User: The target is a DUF3052 domain-containing protein from Opitutae: MFAADGALKITHTGGFATLGLADRATAEKWALKIRYPKSLIDKLGVKPDSRIAVLGVTDLEFLAQAQERLGAPPPRKSGAALDFIFYAADSAAELAELKSLKTHLQPAGAIWVVSLKGKAATIKDTDVMKAARAAGLVDNKVCGFSATHTALKLVIPKDRRKGWSL

The starting design is an 85-residue minibinder: PSELERLLEVMIDILEDLKEDIKYRLKRPLFRFSLRLSRGRNSEFYDRYVGAVEDLIDKVVDELVEEIKEELIALFRRLERRERQ

Co-folded model of the target and the binder:
């Protein structure tokens, strides 16, 4: 598969098929996605040197990808100066813990709140947004975590980072 | 799997990601608006209103993306039949 002149060309046994797209830049983006699909751990932004904690998230594919990326089993305890906290929350009580968890982040760090989606969901996305703001955090990004869960990225607002050492 | 099947899988994955992004982009301003209104009277009414709109966003976006998926699958099946003839 390759991009050419605003189209994707797909090779197969009997020749190739061409799909017309809006422009060359768009076609090139799609060709890269087909050839190099992003993994969940890439979408979440975890790097080999990331300091992370995994609290209540039990998804086996996520845990395997995190272990492969980090070179070790992901920590199941909160630490200090974390880049990411992956936190399972599906109730108001669990969301109330965000304020405490925030204190373990470095200023540019984030909490990914992992929650049930669809018919199984017990909290709404706006409940997570509300709890985040009560904890001094703001939502920044969303990620489809799995077929059953969504992940919402919460960060410390830039104006509240002024007192933190860089 | 054929290259057409692989392309279809990628397009479905893109649609699932887009579905989540569209929902989030609609819910974020909805939530911000609700915060401004909850500072005044009738905060209970606005909480219920936000919940109802959020449910509508989820329903409409899920239905739209599912319809697009179904049409893509039907198109790719037709393309595969032509390639085999």
């Amino acid at each position: 598969m390759f991009a050419a002149d605003g189209a994707l060309k797909i090779t197969h046994t009997g020749g190739f098929a061409t799909l017309g797209l809006a422009d060359r830049a768009t076609a090139e983006k799609w060709a890269l996605k087909i050839r190099y699909p992003k993994s969940l751990i890439d979408k979440l932004g975890v790097k080999p040197d990331s300091r992370i904690a995994v609290l209540g998230v039990t998804d086996l594919e996520f845990l395997a990808q995190a272990q492969e990326r980090l070179g070790a089993p992901p920590p199941r305890k909160s630490g200090a100066a974390l880049d990411f906290i992956f936190y399972a929350a599906d109730s108001a009580a669990e969301l109330a813990e965000l304020k405490s968890l925030k204190t373990h982040l470095q200023p540019a760090g984030a909490i990914w709140v992992v929650s049930l989606k669809g018919k199984a969901a017990t909290i709404k996305d706006t409940d997570v947004m509300k709890a985040a703001r009560a904890a001094g955090l703001v939502d920044n990004k969303v990620c489809g975590f799995s077929a059953t869960h969504t992940a919402l990225k919460l960060v410390i607002p830039k104006d509240r980072r002024k007192g933190w050492s860089l | 799997p054929s290259e057409l099947e692989r392309l279809l899988e990628v397009m479905i994955d893109i649609l699932e990601d887009l579905k989540e992004d569209i929902k989030y982009r609609l819910k974020r301003p909805l939530f911000r608006f609700s915060l401004r209104l909850s500072r005044g009277r009738n905060s209970e009414f606005y909480d219920r209103y936000v919940g109802a709109v959020e449910d509508l966003i989820d329903k409409v976006v899920d239905e739209l993306v599912e319809e697009i998926k179904e049409e893509l699958i039907a198109l790719f099946r037709r393309l595969e039949r032509r390639e085999r003839q």

How does it sit on the target?

Advisor: All structures and outcomes here are computed predictions, with no experiment behind them. The binder has two helices. Along the first, L7, V10 and I14 lie against a target patch that includes I10, K33 and I34, while Y24 nestles among target M129, L152 and strand residues D139 to V142. Binder K27 and R28 form salt bridges with target D125 and D139, and binder F31 rests on the target helix bearing T126 and R133. From the binder's second helix, E54 hydrogen-bonds to the start of that target helix.

User: Does changing the binder by S43->E weaken or strengthen the association?

Advisor: It is predicted to strengthen it, and this becomes the working design. Neither side chain at this second-helix position keeps contact with the target. Elsewhere, binder D47 gains a salt bridge with target K130, and binder Y24 a hydrogen bond to the target K141 backbone, so the effect may be indirect.

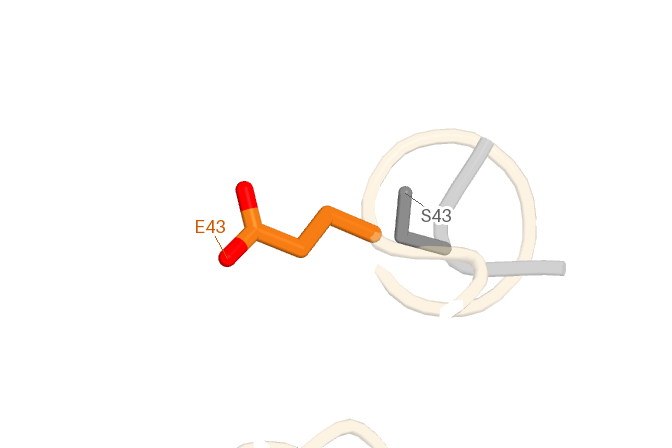
S43->E, with the old side chain gray and the new one orange; target residues, blue in close-ups, are too distant to appear. Each close-up shows one of several predicted models, with close polar atoms joined by dashes; the text counts only contacts that most of the models share.

User: True or false: V10->I + V50->Y makes it a weaker binder.

Advisor: True, predicted binding weakens, and the pair is dropped. Binder position 10 still touches target I34, and position 50 target T126. Binder D58 now lies near target D125, a possible repulsion, but the contacts offer no clear explanation.

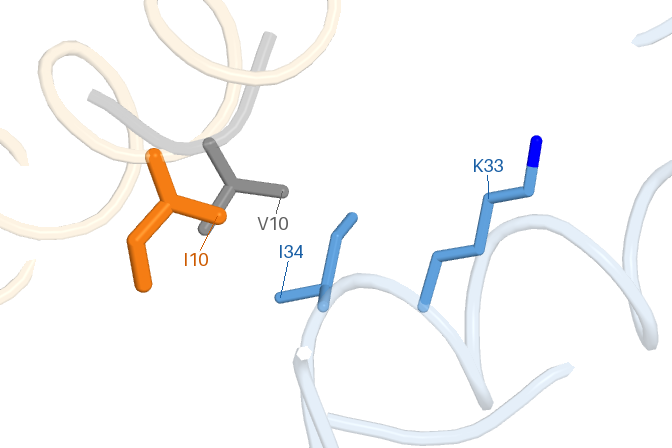
V10->I beside target K33 and I34.

User: Where does L18->E + G51->S land relative to the working design?

Advisor: Above it in the predictions, so both changes are kept. On the first helix, L18 has no lasting contact, whereas E18 lies against target W30 and pairs with target K33. On the second, G51 only grazes target K124, while S51 hydrogen-bonds to it. Each gives a lysine a polar partner, though their contributions can't be separated.

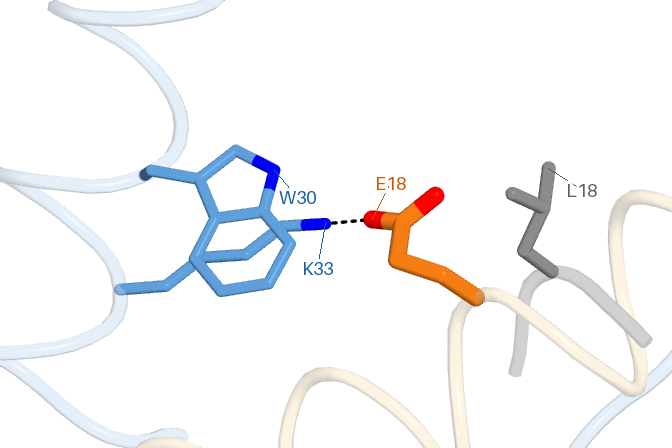
L18->E beside target W30 and K33.

User: I only have budget for variants that improve binding. Does E20->T + E83->A qualify?

Advisor: It qualifies; computed binding goes up, and both join the working design. Binder position 20 trades a salt bridge with target K117 and a hydrogen bond to target T150 for packing against target V142 and G144. Compact threonine may suit that surface. Position 83, near the binder's end, makes only glancing contact either way, but this step isolates neither change.

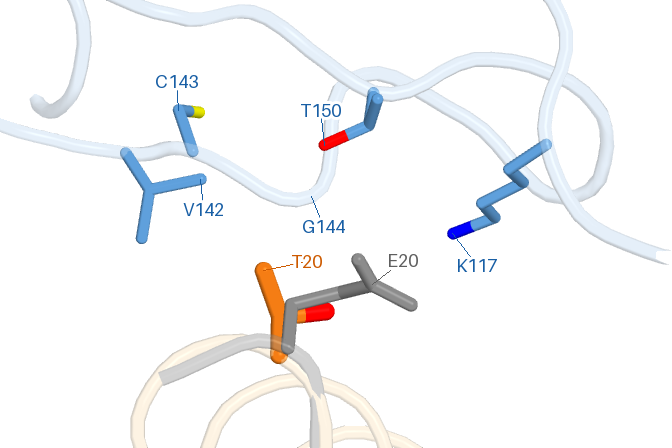
E20->T with target K117, V142, G144 and T150.

User: If the working design acquires T20->W + L35->E, which way would binding move?

Advisor: Downward, by prediction, so neither is kept. Binder W20 reaches target K117 and T150 but leaves target V142, and binder Y24 loses its bond to the target K141 backbone. On the first helix, E35 turns a faint contact with target R133 into a salt bridge. The bulky tryptophan may unsettle the nearby tyrosine.

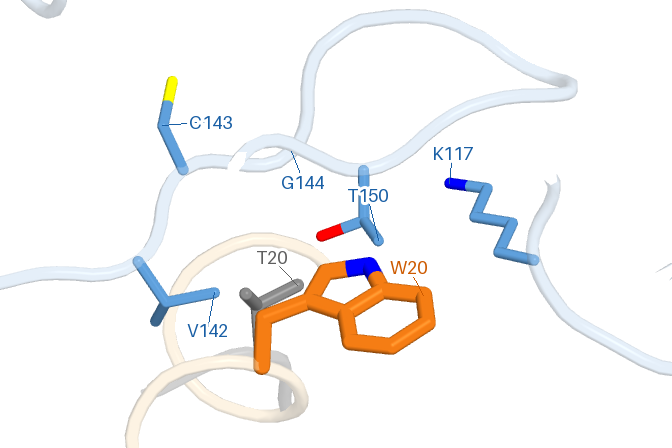
T20->W with target K117, V142, G144 and T150.

User: True or false: E18->I + R28->K strengthens binding.

Advisor: False; modelled binding gets weaker, and the working design stands. Binder I18 loses the salt bridge with target K33, while binder K28 preserves arginine's links to target D139. Binder L15, L75 and F76 also lose packing. The missing charge pair is a plausible cause, though the lysine may contribute.

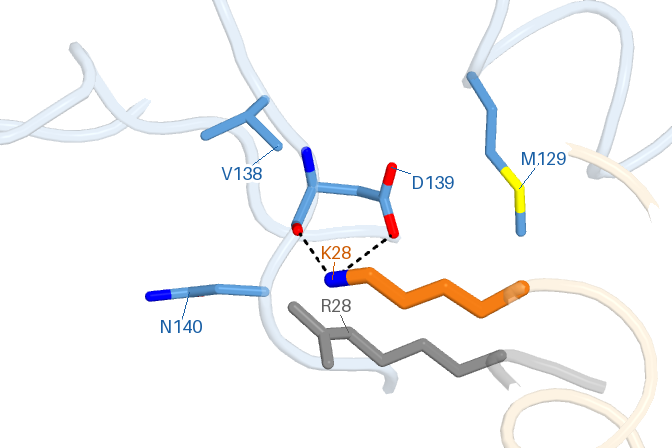
R28->K near target M129, D139 and N140.

User: Does Y24->K + L75->K weaken or strengthen the association?

Advisor: It weakens it greatly in the prediction and is discarded. Binder K24 forms a salt bridge with target D139, but gives up tyrosine's hydrogen bonds to the target strand and its packing on target M129 and N140. On the second helix, position 75 shifts from target A17 to L19. A charge pair seems a poor substitute for the ring and hydroxyl, although K75 also puts charge on a nonpolar surface.

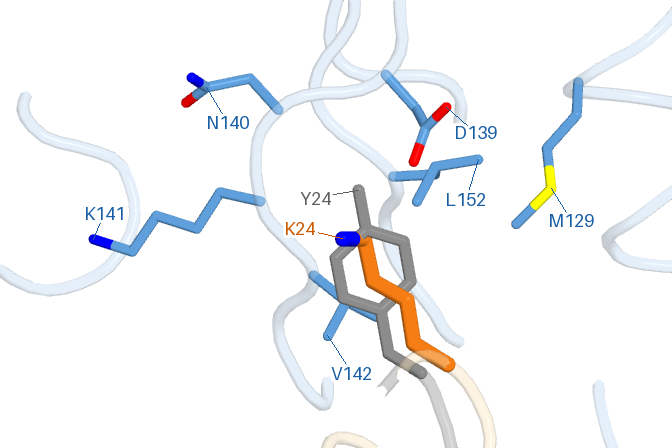
Y24->K among target M129, D139 to V142, and L152.

User: True or false: R28->L makes it a weaker binder.

Advisor: True, it is predicted to be weaker, so R28 stays. Leucine only brushes target D139, losing both the salt bridge and the backbone hydrogen bond. Binder Y24 also loses its bonds to the backbone of target N140 and K141, suggesting that arginine both holds the aspartate and steadies the tyrosine.

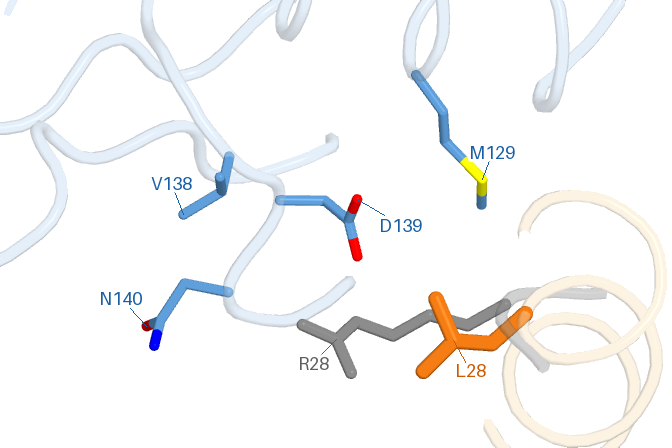
R28->L near target V138, D139 and N140.

User: Where does L7->A + E54->R land relative to the working design?

Advisor: Below it in predicted binding, so it is set aside. Alanine loses leucine's packing on target M1, I10 and I34. Binder R54 keeps a hydrogen bond to target T126, but not those to the backbone of target D125 and T126. Binder S51 and D55 also let go of target K124. Either change could account for the decline.

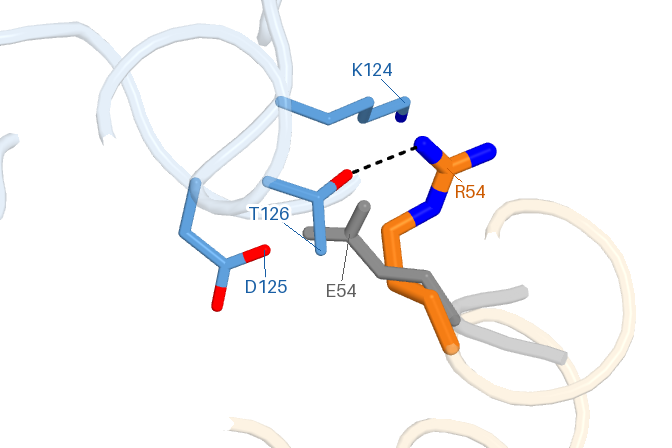
E54->R beside target K124, D125 and T126.

User: I can only pay for improvements. Does D55->A qualify?

Advisor: It doesn't; predicted binding is flat, and D55 stays. Alanine removes this second-helix salt bridge with target K124, and binder S51 goes from hydrogen-bonding that lysine to simply resting against it. These polar links appear dispensable, perhaps because water competes for them.

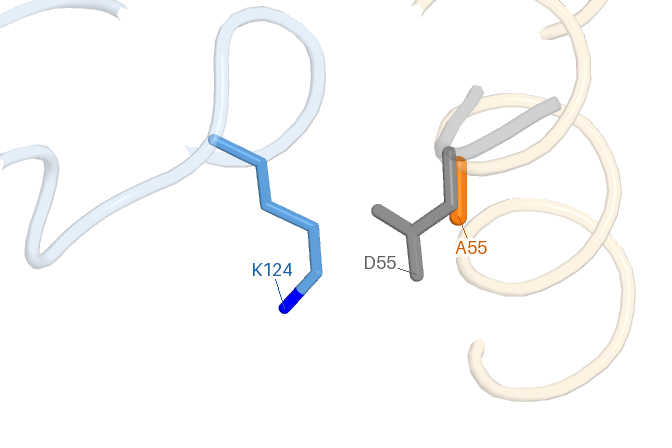
D55->A beside target K124.

User: Suppose the working design acquires L35->E alone. Which way would binding move?

Advisor: Probably nowhere; it is computed as flat, and L35 remains. Glutamate packs against target R133 and forms a salt bridge where leucine hardly reaches, yet brings no benefit. This points to tryptophan as the likely problem in T20->W + L35->E.

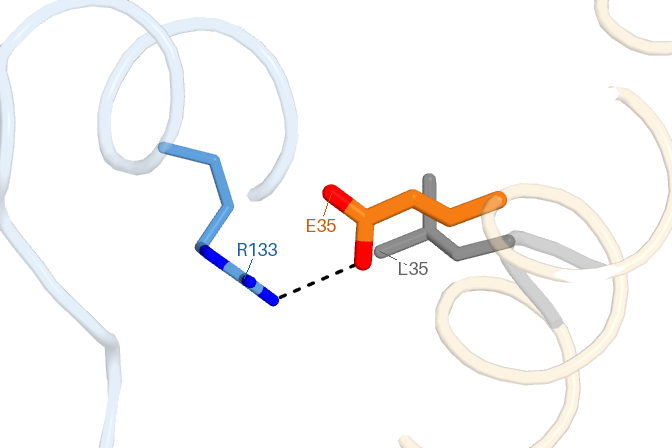
L35->E beside target R133.

User: True or false: Y24->H + L75->V strengthens binding.

Advisor: False; binding is expected to weaken, and neither is adopted. Histidine keeps a hydrogen bond to target D139 and contact with target V142, but loses the rest of tyrosine's network. Binder position 75 moves from target A17 to L19. The smaller ring probably underfills the site, though both Y24 replacements come with a change at 75.

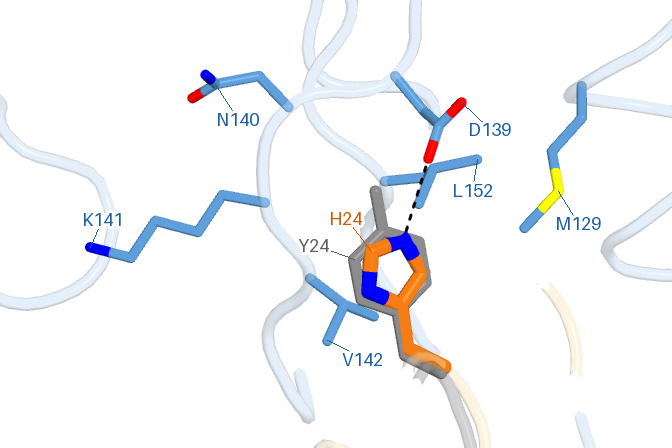
Y24->H among target M129, D139 to V142, and L152.

User: Does L75->M + L79->N weaken or strengthen the association?

Advisor: Neither, as modelled, so the leucines stay. Both lie against target A17, and L79 also against target H12, whereas their replacements only skim the target. Binder F76 comes away from target I10 too. This end of the second helix seems tolerant, which makes Y24 the likelier cause in the earlier pairs involving position 75.

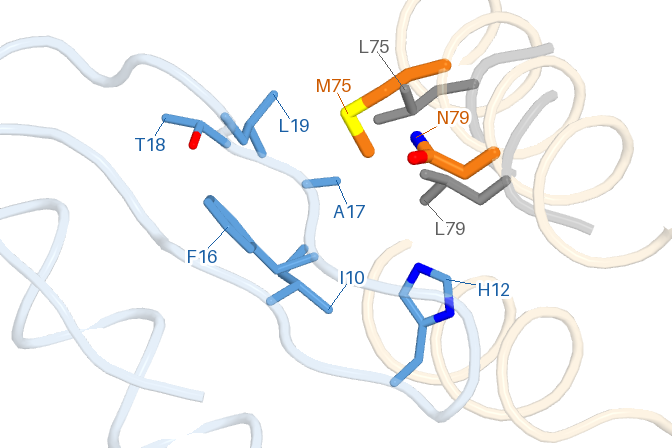
L75->M + L79->N near target I10, H12, A17 and L19.

User: True or false: L72->F makes it a weaker binder.

Advisor: False; its predicted binding barely shifts, and L72 is retained. On the second helix, phenylalanine keeps leucine's contact with target L19 and adds target W30, while binder E18 gains a salt bridge with target K29. More contacts need not mean a better design.

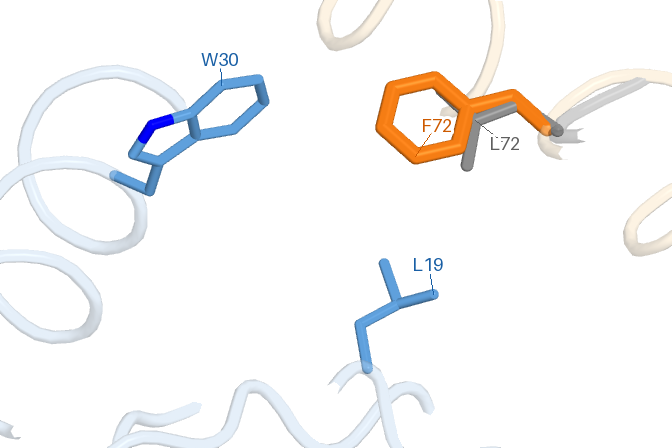
L72->F beside target L19 and W30.

User: Where does F31->E + E54->L land relative to the working design?

Advisor: Far below it in the predictions, so it is rejected. Binder E31 gains a salt bridge with target R133 but loses the ring's packing on target K130 and R133. Binder L54 still touches target K124 and T126, yet its side chain cannot hydrogen-bond. Binder Y24 loses its bonds to the target backbone as well. Disturbing two holds on one target helix may explain the size of the drop.

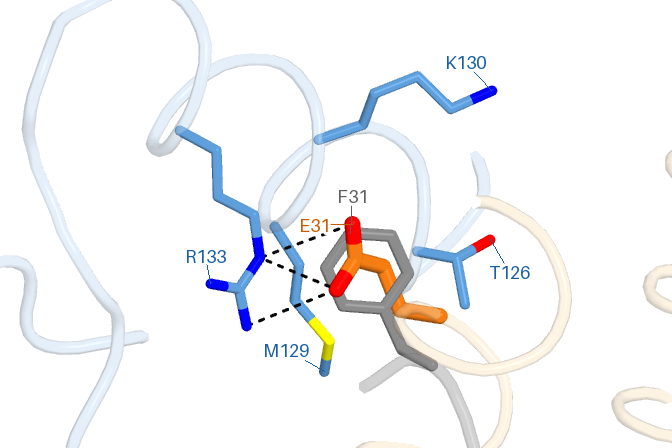
F31->E against target T126, M129, K130 and R133.

User: My budget covers only better binders. Does I14->L + T20->Y qualify?

Advisor: It doesn't; computed binding goes down, and the working design is unchanged. Binder L14 keeps target W30 and K33 but loses target I34. Binder Y20 adds a hydrogen bond to target K117 and contact with target C143, while binder Y24 and R28 lose backbone bonds to target K141 and D139. As with tryptophan, a large ring at 20 may displace its neighbours, though L14 could share the blame.

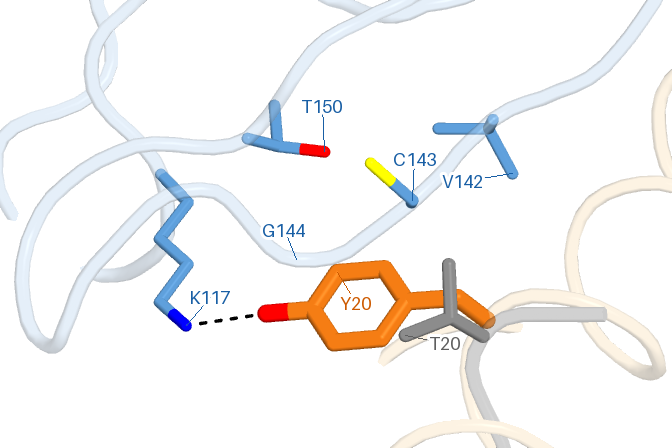
T20->Y with target K117, V142, C143 and G144.

User: If the working design takes on E54->I + L79->N, where would binding go?

Advisor: Downward, according to the prediction, so both are left out. Binder I54 retains only packing on target T126, with none of glutamate's hydrogen bonds. Binder N79 loses target H12 and scarcely reaches target A17. Since L79->N is tolerated alongside L75->M, losing E54 is the likelier cause.

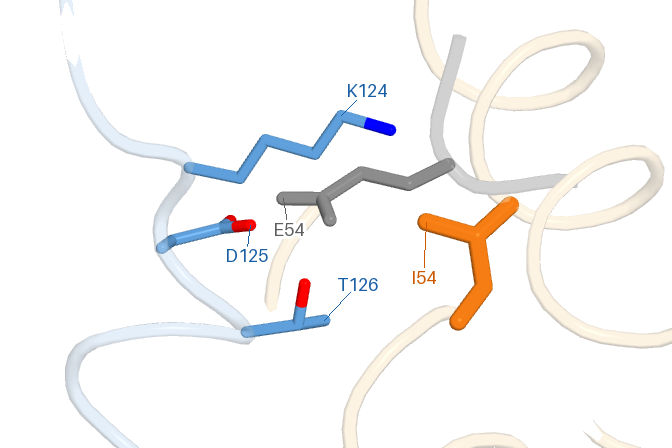
E54->I beside target K124, D125 and T126.

User: True or false: K27->V + R28->L strengthens binding.

Advisor: False; predicted binding is far weaker, and the pair is dropped. Nonpolar side chains cannot replace the salt bridges with target D125 and D139. The variant can't be placed reliably on the target, so its contacts are unknown. R28->L alone costs less, suggesting that binder K27 matters too.

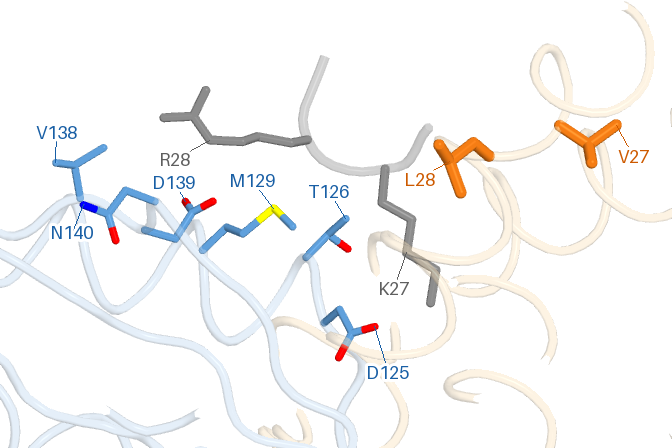
K27->V + R28->L laid onto the working design's pose, near target D125, M129 and D139.

User: Which design is best overall?

Advisor: The working design carrying L18->E + E20->T + S43->E + G51->S + E83->A. It is predicted to bind far better than the start, with a confidently modelled interface.

Its sequence is: PSELERLLEVMIDILEDEKTDIKYRLKRPLFRFSLRLSRGRNEEFYDRYVSAVEDLIDKVVDELVEEIKEELIALFRRLERRARQ

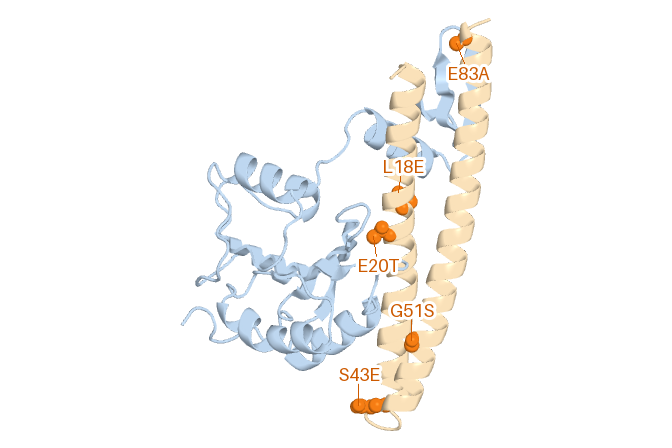
The whole final complex, with the target pale blue, the binder pale orange and side chains that differ from the start as orange spheres.

User: What does this target want from a binder?

Advisor: The predictions favor tyrosine at binder position 24, packing among target M129, V142 and L152 while hydrogen-bonding to the strand. Beside it, they favor positive K27 and R28 facing target D125 and D139. On the target helix, they favor aromatic F31 and acidic E54 from the binder, the latter probably because a carboxylate suits the exposed backbone amides where a helix begins. Of these, only R28 is changed alone, so the others are inferred from pairs.

The favored design also keeps hydrophobic L7 and I14 against target I34, E18 opposite target K33, small polar S51 by target K124, and compact T20 against target V142 and G144. Binder E43 helps without a lasting contact.

The predictions argue against large rings at binder position 20, replacing Y24, removing the charges at 27 and 28, and basic or nonpolar side chains at 54. Binder positions 35, 55, 72, 75 and 79 look more forgiving: adding or removing a salt bridge or some packing there can leave predicted binding about the same.